# Substitutions in a minibinder against toxin YoeB

The target was YoeB, the ribonuclease toxin of a bacterial toxin–antitoxin system.

Target sequence: MKLIFAERAWEDYLYWQSTDKKILKRINILIKDIKRNPFEGIGDPEPLKYNWSGFWSRRITKEHRLVYTVKKDSILIAQCRFHY

Starting binder, 91 residues: SEERSRQITREMAKASPREVDEKKDIAREMVTVIPHLNIPELKQLRTGAQAMVRQANAAIPTAKDPKGLKEFIVLVKELIKRIKEAIAALQ

Predicted starting complex, target first:
């Protein structure tokens, strides 16, 4: 299963790598759990509100969420910094 | 469904300025997702985006943050434009 970072998600990931490695480690744990259980598990997975059909969020911290969608053979990360 | 759409409109009307700002950020970020979507996925995203424009317009008369919702509509309309361009480029 491939892991794809959209442009902004990759910028967010690099931001955490240089700024707060504990948050980066949390993101990595969430991605691993998504690979195993795409729609259930840690971080309070829920569908992204409004009409973003197919997109989900998991909580990184109180202030940050991991936004993703599950494709047939890949996970696409849309955002991993800032809110919902 | 029509009921789900009314629920979303009510959620938008009750949204605080902070909550609306978070939704604007998502709309802005979704533009960067477009290159990774195929045509069926792009059409699904467009349909949801079009519904959100209608729902946000319907929410404005009773909204806690009508200015923020107007800004959200602008961002979502730009997203729709970008999706249409991506579909056209792939056909």
């Amino acid at each position: 299963m491939k892991l794809i970072f959209a442009e902004r998600a990759w910028e967010d990931y690099l931001y955490w790598q240089s700024t707060d490695k504990k948050i980066l480690k949390r993101i990595n744990i969430l991605i691993k759990d998504i690979k195993r259980n795409p729609f259930e598990g840690i971080g309070d997975p829920e569908p992204l509100k409004y009409n973003w059909s197919g997109f989900w969020s998991r909580r990184i911290t109180k202030e940050h969420r991991l936004v993703y969608t599950v494709k047939k053979d890949s996970i696409l990360i849309a955002q991993c910094r800032f809110h919902y | 469904s029509e009921e789900r759409s009314r629920q979303i409109t009510r959620e938008m009307a009750k949204a605080s300025p902070r909550e609306v700002d978070e939704k604007k950020d998502i709309a802005r970020e979704m533009v960067t997702v477009i290159p990774h979507l195929n045509i069926p996925e792009l059409k699904q995203l467009r349909t949801g985006a079009q519904a959100m424009v209608r729902q946000a317009n319907a929410a404005i008369p009773t909204a806690k943050d009508p200015k923020g919702l107007k800004e959200f509509i602008v961002l979502v309309k730009e997203l729709i434009k970008r999706i249409k361009e991506a579909i056209a480029a792939l056909q």

The site on YoeB included an aromatic-rich loop from Leu48 to Phe55, strand residues such as Ile4, Lys71, Leu76 and Gln79, the helical Glu7 and Arg8, and the tail from Arg81 to Tyr84. All structures and outcomes here were computed predictions, untested by experiment.

## Step 1: D21A and V76L

Neither Asp21 in binder helix 2 nor Val76 in helix 4 had a persistent target contact. The variant came out ahead of the start in the prediction and became the current lead. Ala21 made no lasting contact, but binder Leu76 reached target Trp52. The longer side chain plausibly covered the indole better, although the substitutions were not tested separately.

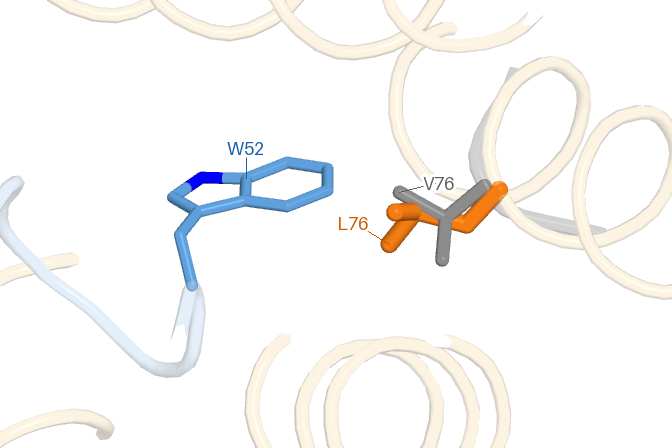
V76L beside target Trp52, with the old side chain gray, the new one orange and the target blue. Each close-up shows one of several predicted models, with close polar atoms joined by dashes; a bond that most other predictions lack is treated as absent in the text.

## Step 2: E22N and M52Y

Binder Glu22 (helix 2) lay against target His83, and Met52 (helix 3) against target Tyr50, Asn51 and Trp52. This was a far poorer predicted binder than the current lead. Asn22 hydrogen-bonded to the His83 backbone, while Tyr52 kept Asn51 and Trp52 but lost Tyr50. Binder Met12 and Lys23 also lost Tyr50, though Glu11 gained a hydrogen bond to it. A rigid ring may have fitted this loop less well than flexible methionine.

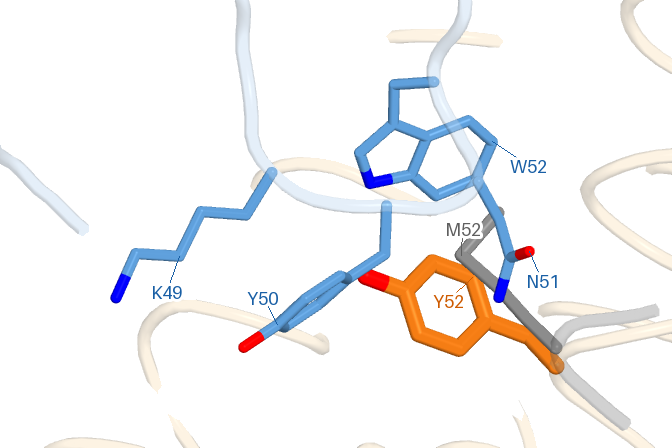
M52Y with target Lys49, Tyr50, Asn51 and Trp52.

## Step 3: M30Q and E41F

Met30 in binder helix 2 rested on target Trp52 and Phe55, and Glu41 in helix 3 formed a salt bridge with target Lys71. The pair fell far behind in the prediction. The binder could not be placed reliably, so its new contacts were unknown. Putting an amide against aromatic rings or removing the charge pair could each have been costly.

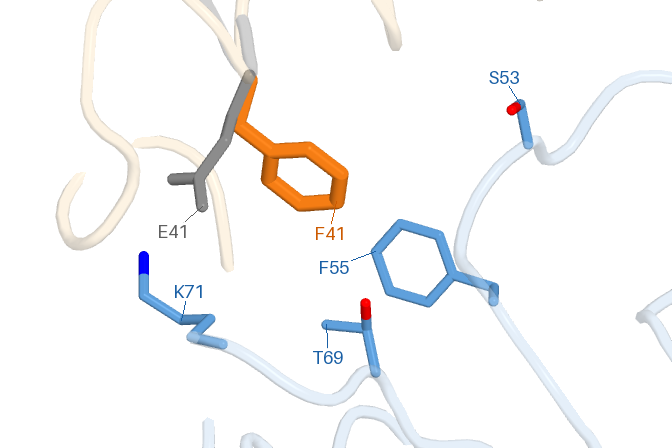
E41F, overlaid on the earlier pose, with target Ser53, Phe55, Thr69 and Lys71.

## Step 4: G48S and F72M

Binder Gly48 (helix 3) grazed target Asn51, and Phe72 (helix 4) leaned on target Tyr50. The result was a poorer predicted binder. Ser48 hydrogen-bonded to the target backbone at Asn51 and Ser53, but Met72 held no lasting contact and binder Ala27 lost target Trp52. The new hydrogen bonds apparently did not repay the lost packing.

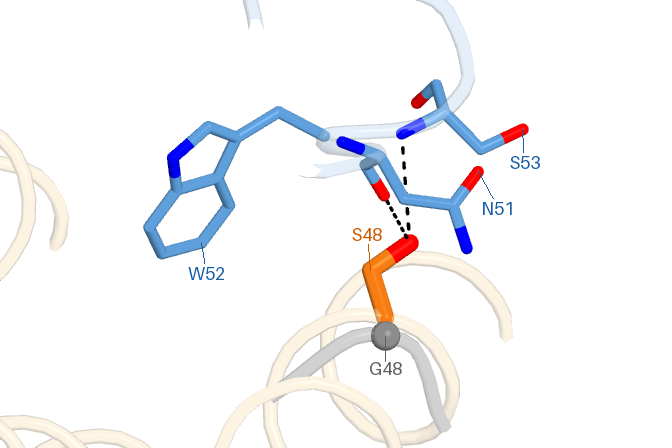
G48S with target Asn51, Trp52 and Ser53.

## Step 5: E11V and G48S

Glu11 in binder helix 1 brushed target Tyr50, as Gly48 did target Asn51. The prediction put this variant far behind the current lead. Val11 remained marginal. Ser48 again bonded to the Asn51 backbone, while binder Met52 and Gln55 lost their contacts with that residue. Both Ser48 variants had shed contacts with this loop, suggesting that glycine allowed a closer fit, though G48S was never tried alone.

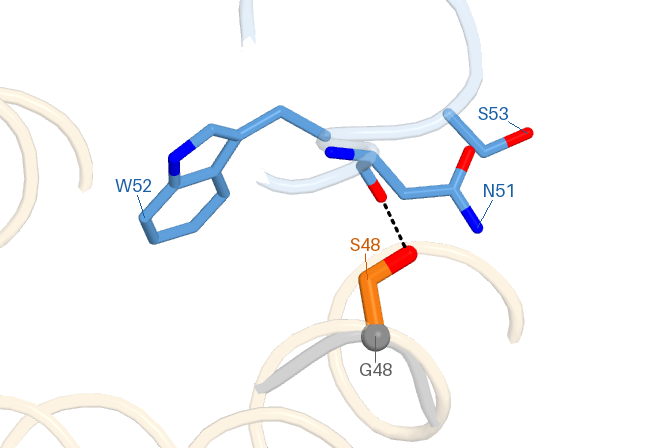
G48S beside target Asn51, Trp52 and Ser53.

## Step 6: T32D and Q44N

Binder Thr32 (helix 2) touched target Glu7, and Gln44 (helix 3) lay against target Ser53 and hydrogen-bonded to it. A better predicted binder resulted, and both substitutions joined the current lead. Asp32 only skimmed target Ala6, Glu7 and Arg8, Asn44 scarcely reached Ser53, and binder His36 lost Ala6. These thinner contacts did not explain the gain.

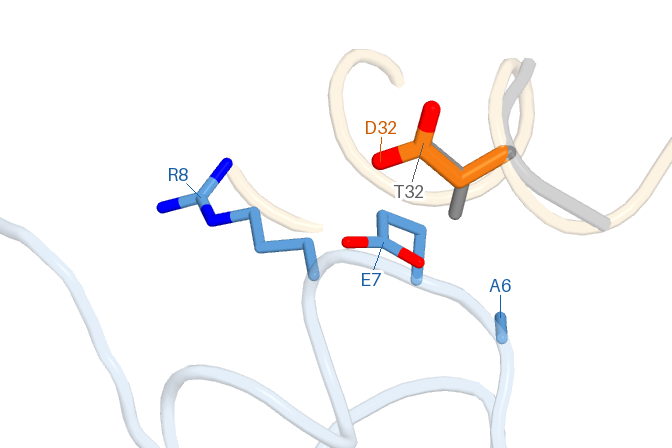
T32D with target Ala6, Glu7 and Arg8.

## Step 7: H36F and L37G

His36 in binder helix 2 sat against target Ile4 and Leu76, with a backbone hydrogen bond to target Lys71. Leu37, in the following loop, lightly touched target Lys71 and Leu76. The variant came out far behind in the prediction, with no dependable binding geometry. Phenylalanine may have fitted the histidine's place poorly, or glycine may have loosened the end of the helix.

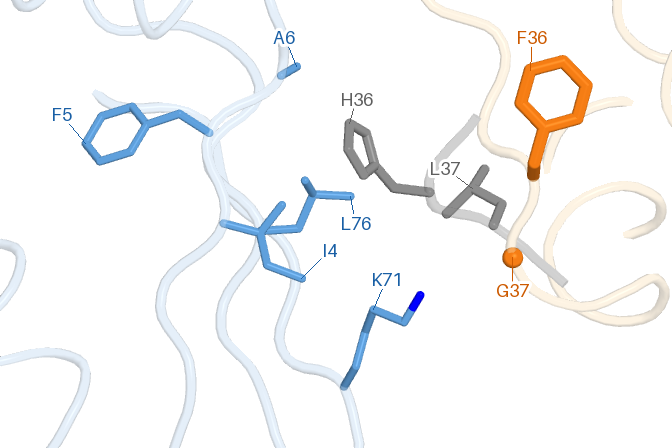
H36F and L37G, overlaid on the earlier pose, with target Ile4, Phe5, Ala6, Lys71 and Leu76.

## Step 8: L37K and L76S

Binder Leu37 lay at the fringe of target Lys71 and Leu76, while the binder's own Leu76 contacted target Trp52. Replacing both gave a far poorer predicted binder whose position was uncertain. Lys37 might have been repelled by Lys71, and Ser76 probably removed nonpolar cover from Trp52.

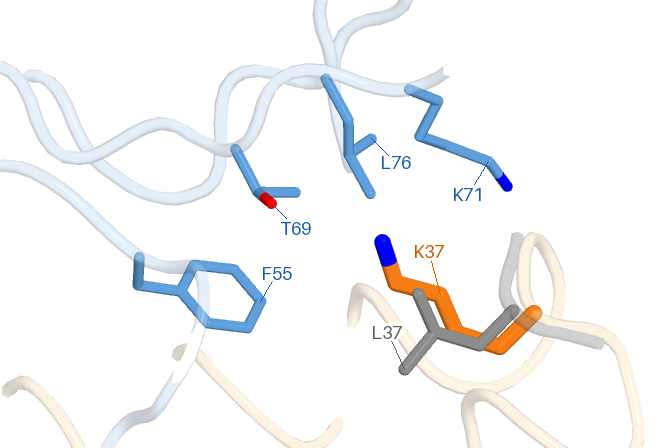
L37K, overlaid on the earlier pose, with target Phe55, Thr69, Lys71 and Leu76.

## Step 9: E22L and D25I

In binder helix 2, Glu22 now rested on target Phe82. Asp25 formed a salt bridge with target Arg8, hydrogen-bonded to Gln79 and the His83 backbone, and lay against Phe82 and His83. The variant finished far behind in the prediction. Leu22 touched His83 and Ile25 kept only Phe82, while target Tyr84 exchanged binder Arg18 for Lys23. Nonpolar side chains probably served this polar patch poorly, though either substitution could have been responsible.

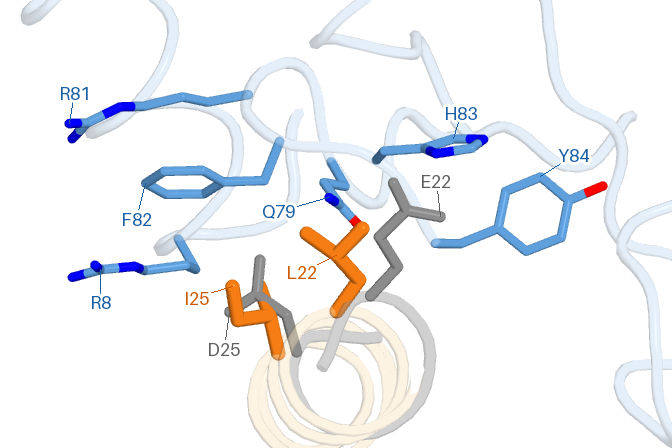
D25I and E22L with target Arg8, Gln79 and Arg81 through Tyr84.

## Step 10: R28D and Q55L

Binder Arg28 (helix 2) made glancing contact with target Arg8 and His83, and Gln55 (helix 3) hydrogen-bonded to target Asn51. Predicted binding was far poorer, and no trustworthy arrangement emerged. Leucine could not supply that hydrogen bond, and Asp28 may have overloaded an already acidic stretch of the binder with negative charge.

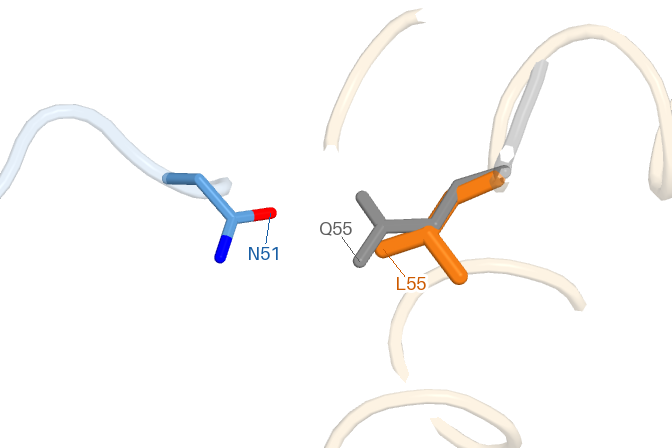
Q55L, overlaid on the earlier pose, with target Asn51.

## Step 11: E11M and R18W

Binder Glu11 just reached target Tyr50, and Arg18 (helix 2) lay along target Phe82 and Tyr84. The prediction left this variant far behind and could not settle its placement. A bulky indole may have been a poor replacement for flexible, charged arginine beside the target's tail.

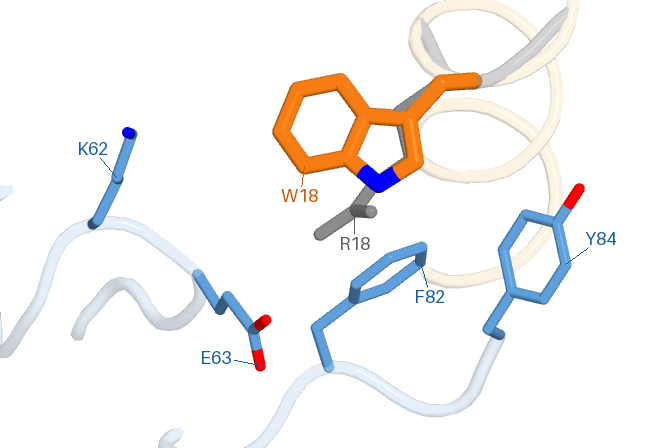
R18W, overlaid on the earlier pose, with target Lys62, Glu63, Phe82 and Tyr84.

## Step 12: D25H and L45I

Binder Asp25 engaged target Arg8, Gln79, Phe82 and His83, and Leu45 (helix 3) touched target Trp52. The variant came out about level in the prediction, so the current lead stayed. His25 lost the salt bridge but contacted Gln79, Phe82 and His83 and hydrogen-bonded to the target's Arg81 backbone. Ile45 reached target Phe55 as well as Trp52. Compared with isoleucine at position 25, histidine suggested that hydrogen bonding mattered more than charge, unless Ile45 had offset a loss.

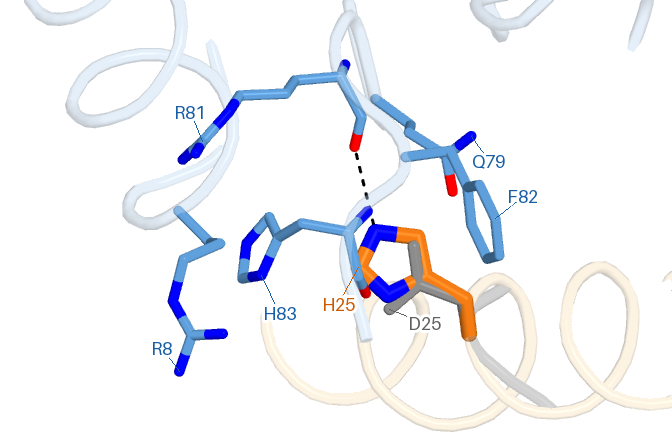
D25H with target Arg8, Gln79, Arg81, Phe82 and His83.

## Step 13: K23Q and E29S

In binder helix 2, Lys23 leaned on target Tyr50. Glu29 formed a salt bridge with target Arg8 and a hydrogen bond with Gln79, and sat near target Asp12. This variant came out ahead in the prediction and became the current lead. Gln23 kept Tyr50 and added a hydrogen bond to target Trp52, while binder Phe72 shifted from Tyr50 to Trp52. Ser29 gave up the salt bridge but still touched Arg8 and bonded to Gln79. The gain may have come from the Trp52 bond, from relieving repulsion with Asp12, or from both.

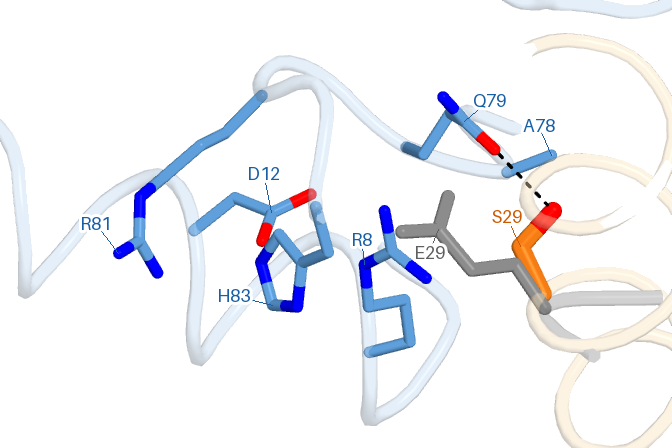
E29S with target Arg8, Asp12, Ala78, Gln79, Arg81 and His83.

## Step 14: K14E and S29A

Binder Lys14 (helix 1) had no regular target partner, while Ser29 touched target Arg8 and hydrogen-bonded to Gln79. Predicted binding was essentially unchanged, and neither substitution was kept. Glu14 stayed out of contact, and Ala29 met both target residues without the hydrogen bond. Being small and uncharged seemed to count for more here than having a hydroxyl.

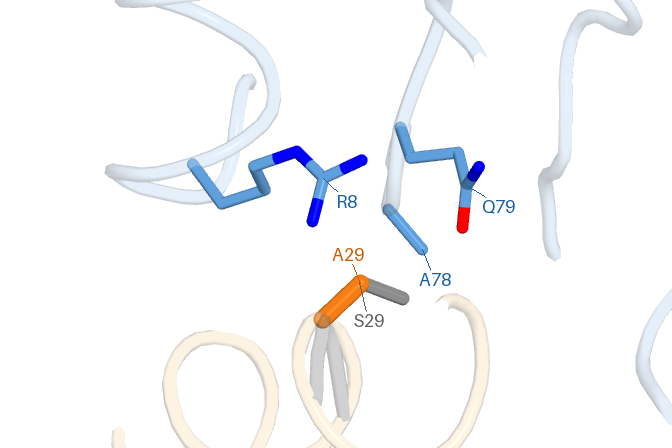
S29A with target Arg8, Ala78 and Gln79.

## Step 15: E11M and Q55S

Binder Glu11 skimmed target Tyr50, and Gln55 hydrogen-bonded to target Asn51. The variant roughly tied with the current lead in the prediction and was not carried forward. Met11 settled against target Lys49 and Tyr50, Ser55 lost contact, and binder Asn44 bonded to the target's Ser53 backbone. Gains and losses may have cancelled. This tolerance pointed tentatively to R18W in step 11, and to something beyond the lost Asn51 bond in step 10.

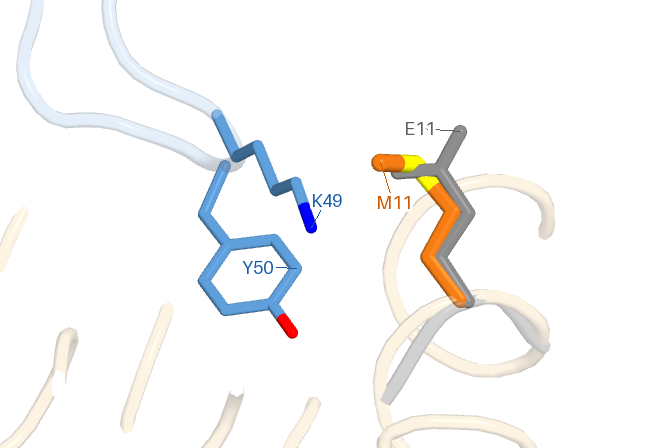
E11M with target Lys49 and Tyr50.

## Step 16: D32S and L69V

Binder Asp32 by now lay against target Glu7 and Arg8 and hydrogen-bonded to the Arg8 backbone. Leu69 (helix 4) had no sustained target contact. The prediction hardly moved, and the current lead stood. Ser32 reproduced the aspartate's contacts and Val69 remained off the interface, suggesting that position 32 did not need a charge.

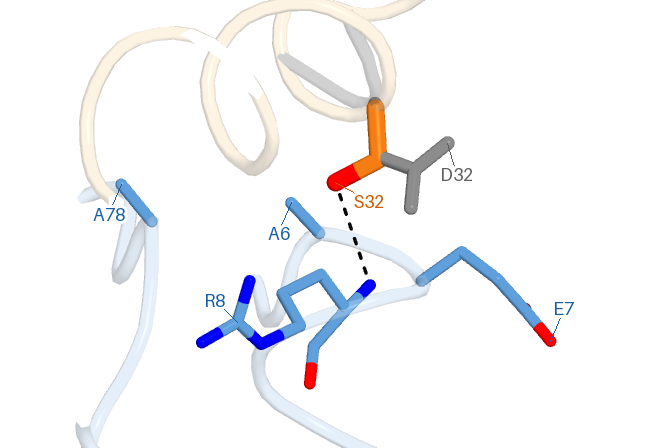
D32S with target Ala6, Glu7, Arg8 and Ala78.

## The best design and what YoeB wanted

The best design came from step 13 and carried D21A, K23Q, E29S, T32D, Q44N and V76L. It was a far better predicted binder than the start, with a confidently modelled interface.

Final sequence: SEERSRQITREMAKASPREVAEQKDIARSMVDVIPHLNIPELKNLRTGAQAMVRQANAAIPTAKDPKGLKEFIVLLKELIKRIKEAIAALQ

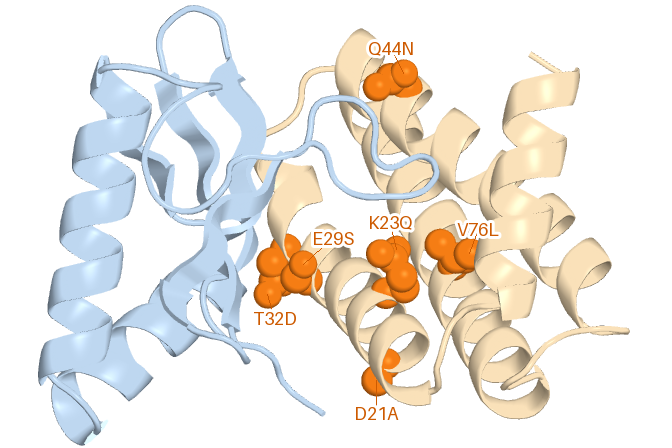
The final complex, with the target pale blue, the binder pale orange and the side chains that differ from the start as orange spheres.

The predictions favored nonpolar cover around target Trp52, supplied by binder Ile26, Ala27, Met30, Leu45, Met52, Phe72, Leu76 and Leu79, with a hydrogen bond from Gln23. Binder Ile8, Met12 and Met52 covered target Tyr50. Binder Val33 and His36 met the strands, where Glu41 paired with target Lys71.

Toward target Arg8, Gln79 and the tail, the predictions favored a hydrogen-bonding residue at binder position 25 (Asp or His), a small neutral one at 29 (Ser or Ala) and a short polar one at 32 (Asp or Ser). They disfavored variants with polar residues at binder positions 30 or 76, nonpolar ones at both 22 and 25, new aromatic rings at 18, 36, 41 or 52, serine at 48, or glycine or lysine at 37. Because substitutions came in pairs, each single-position preference remained an inference.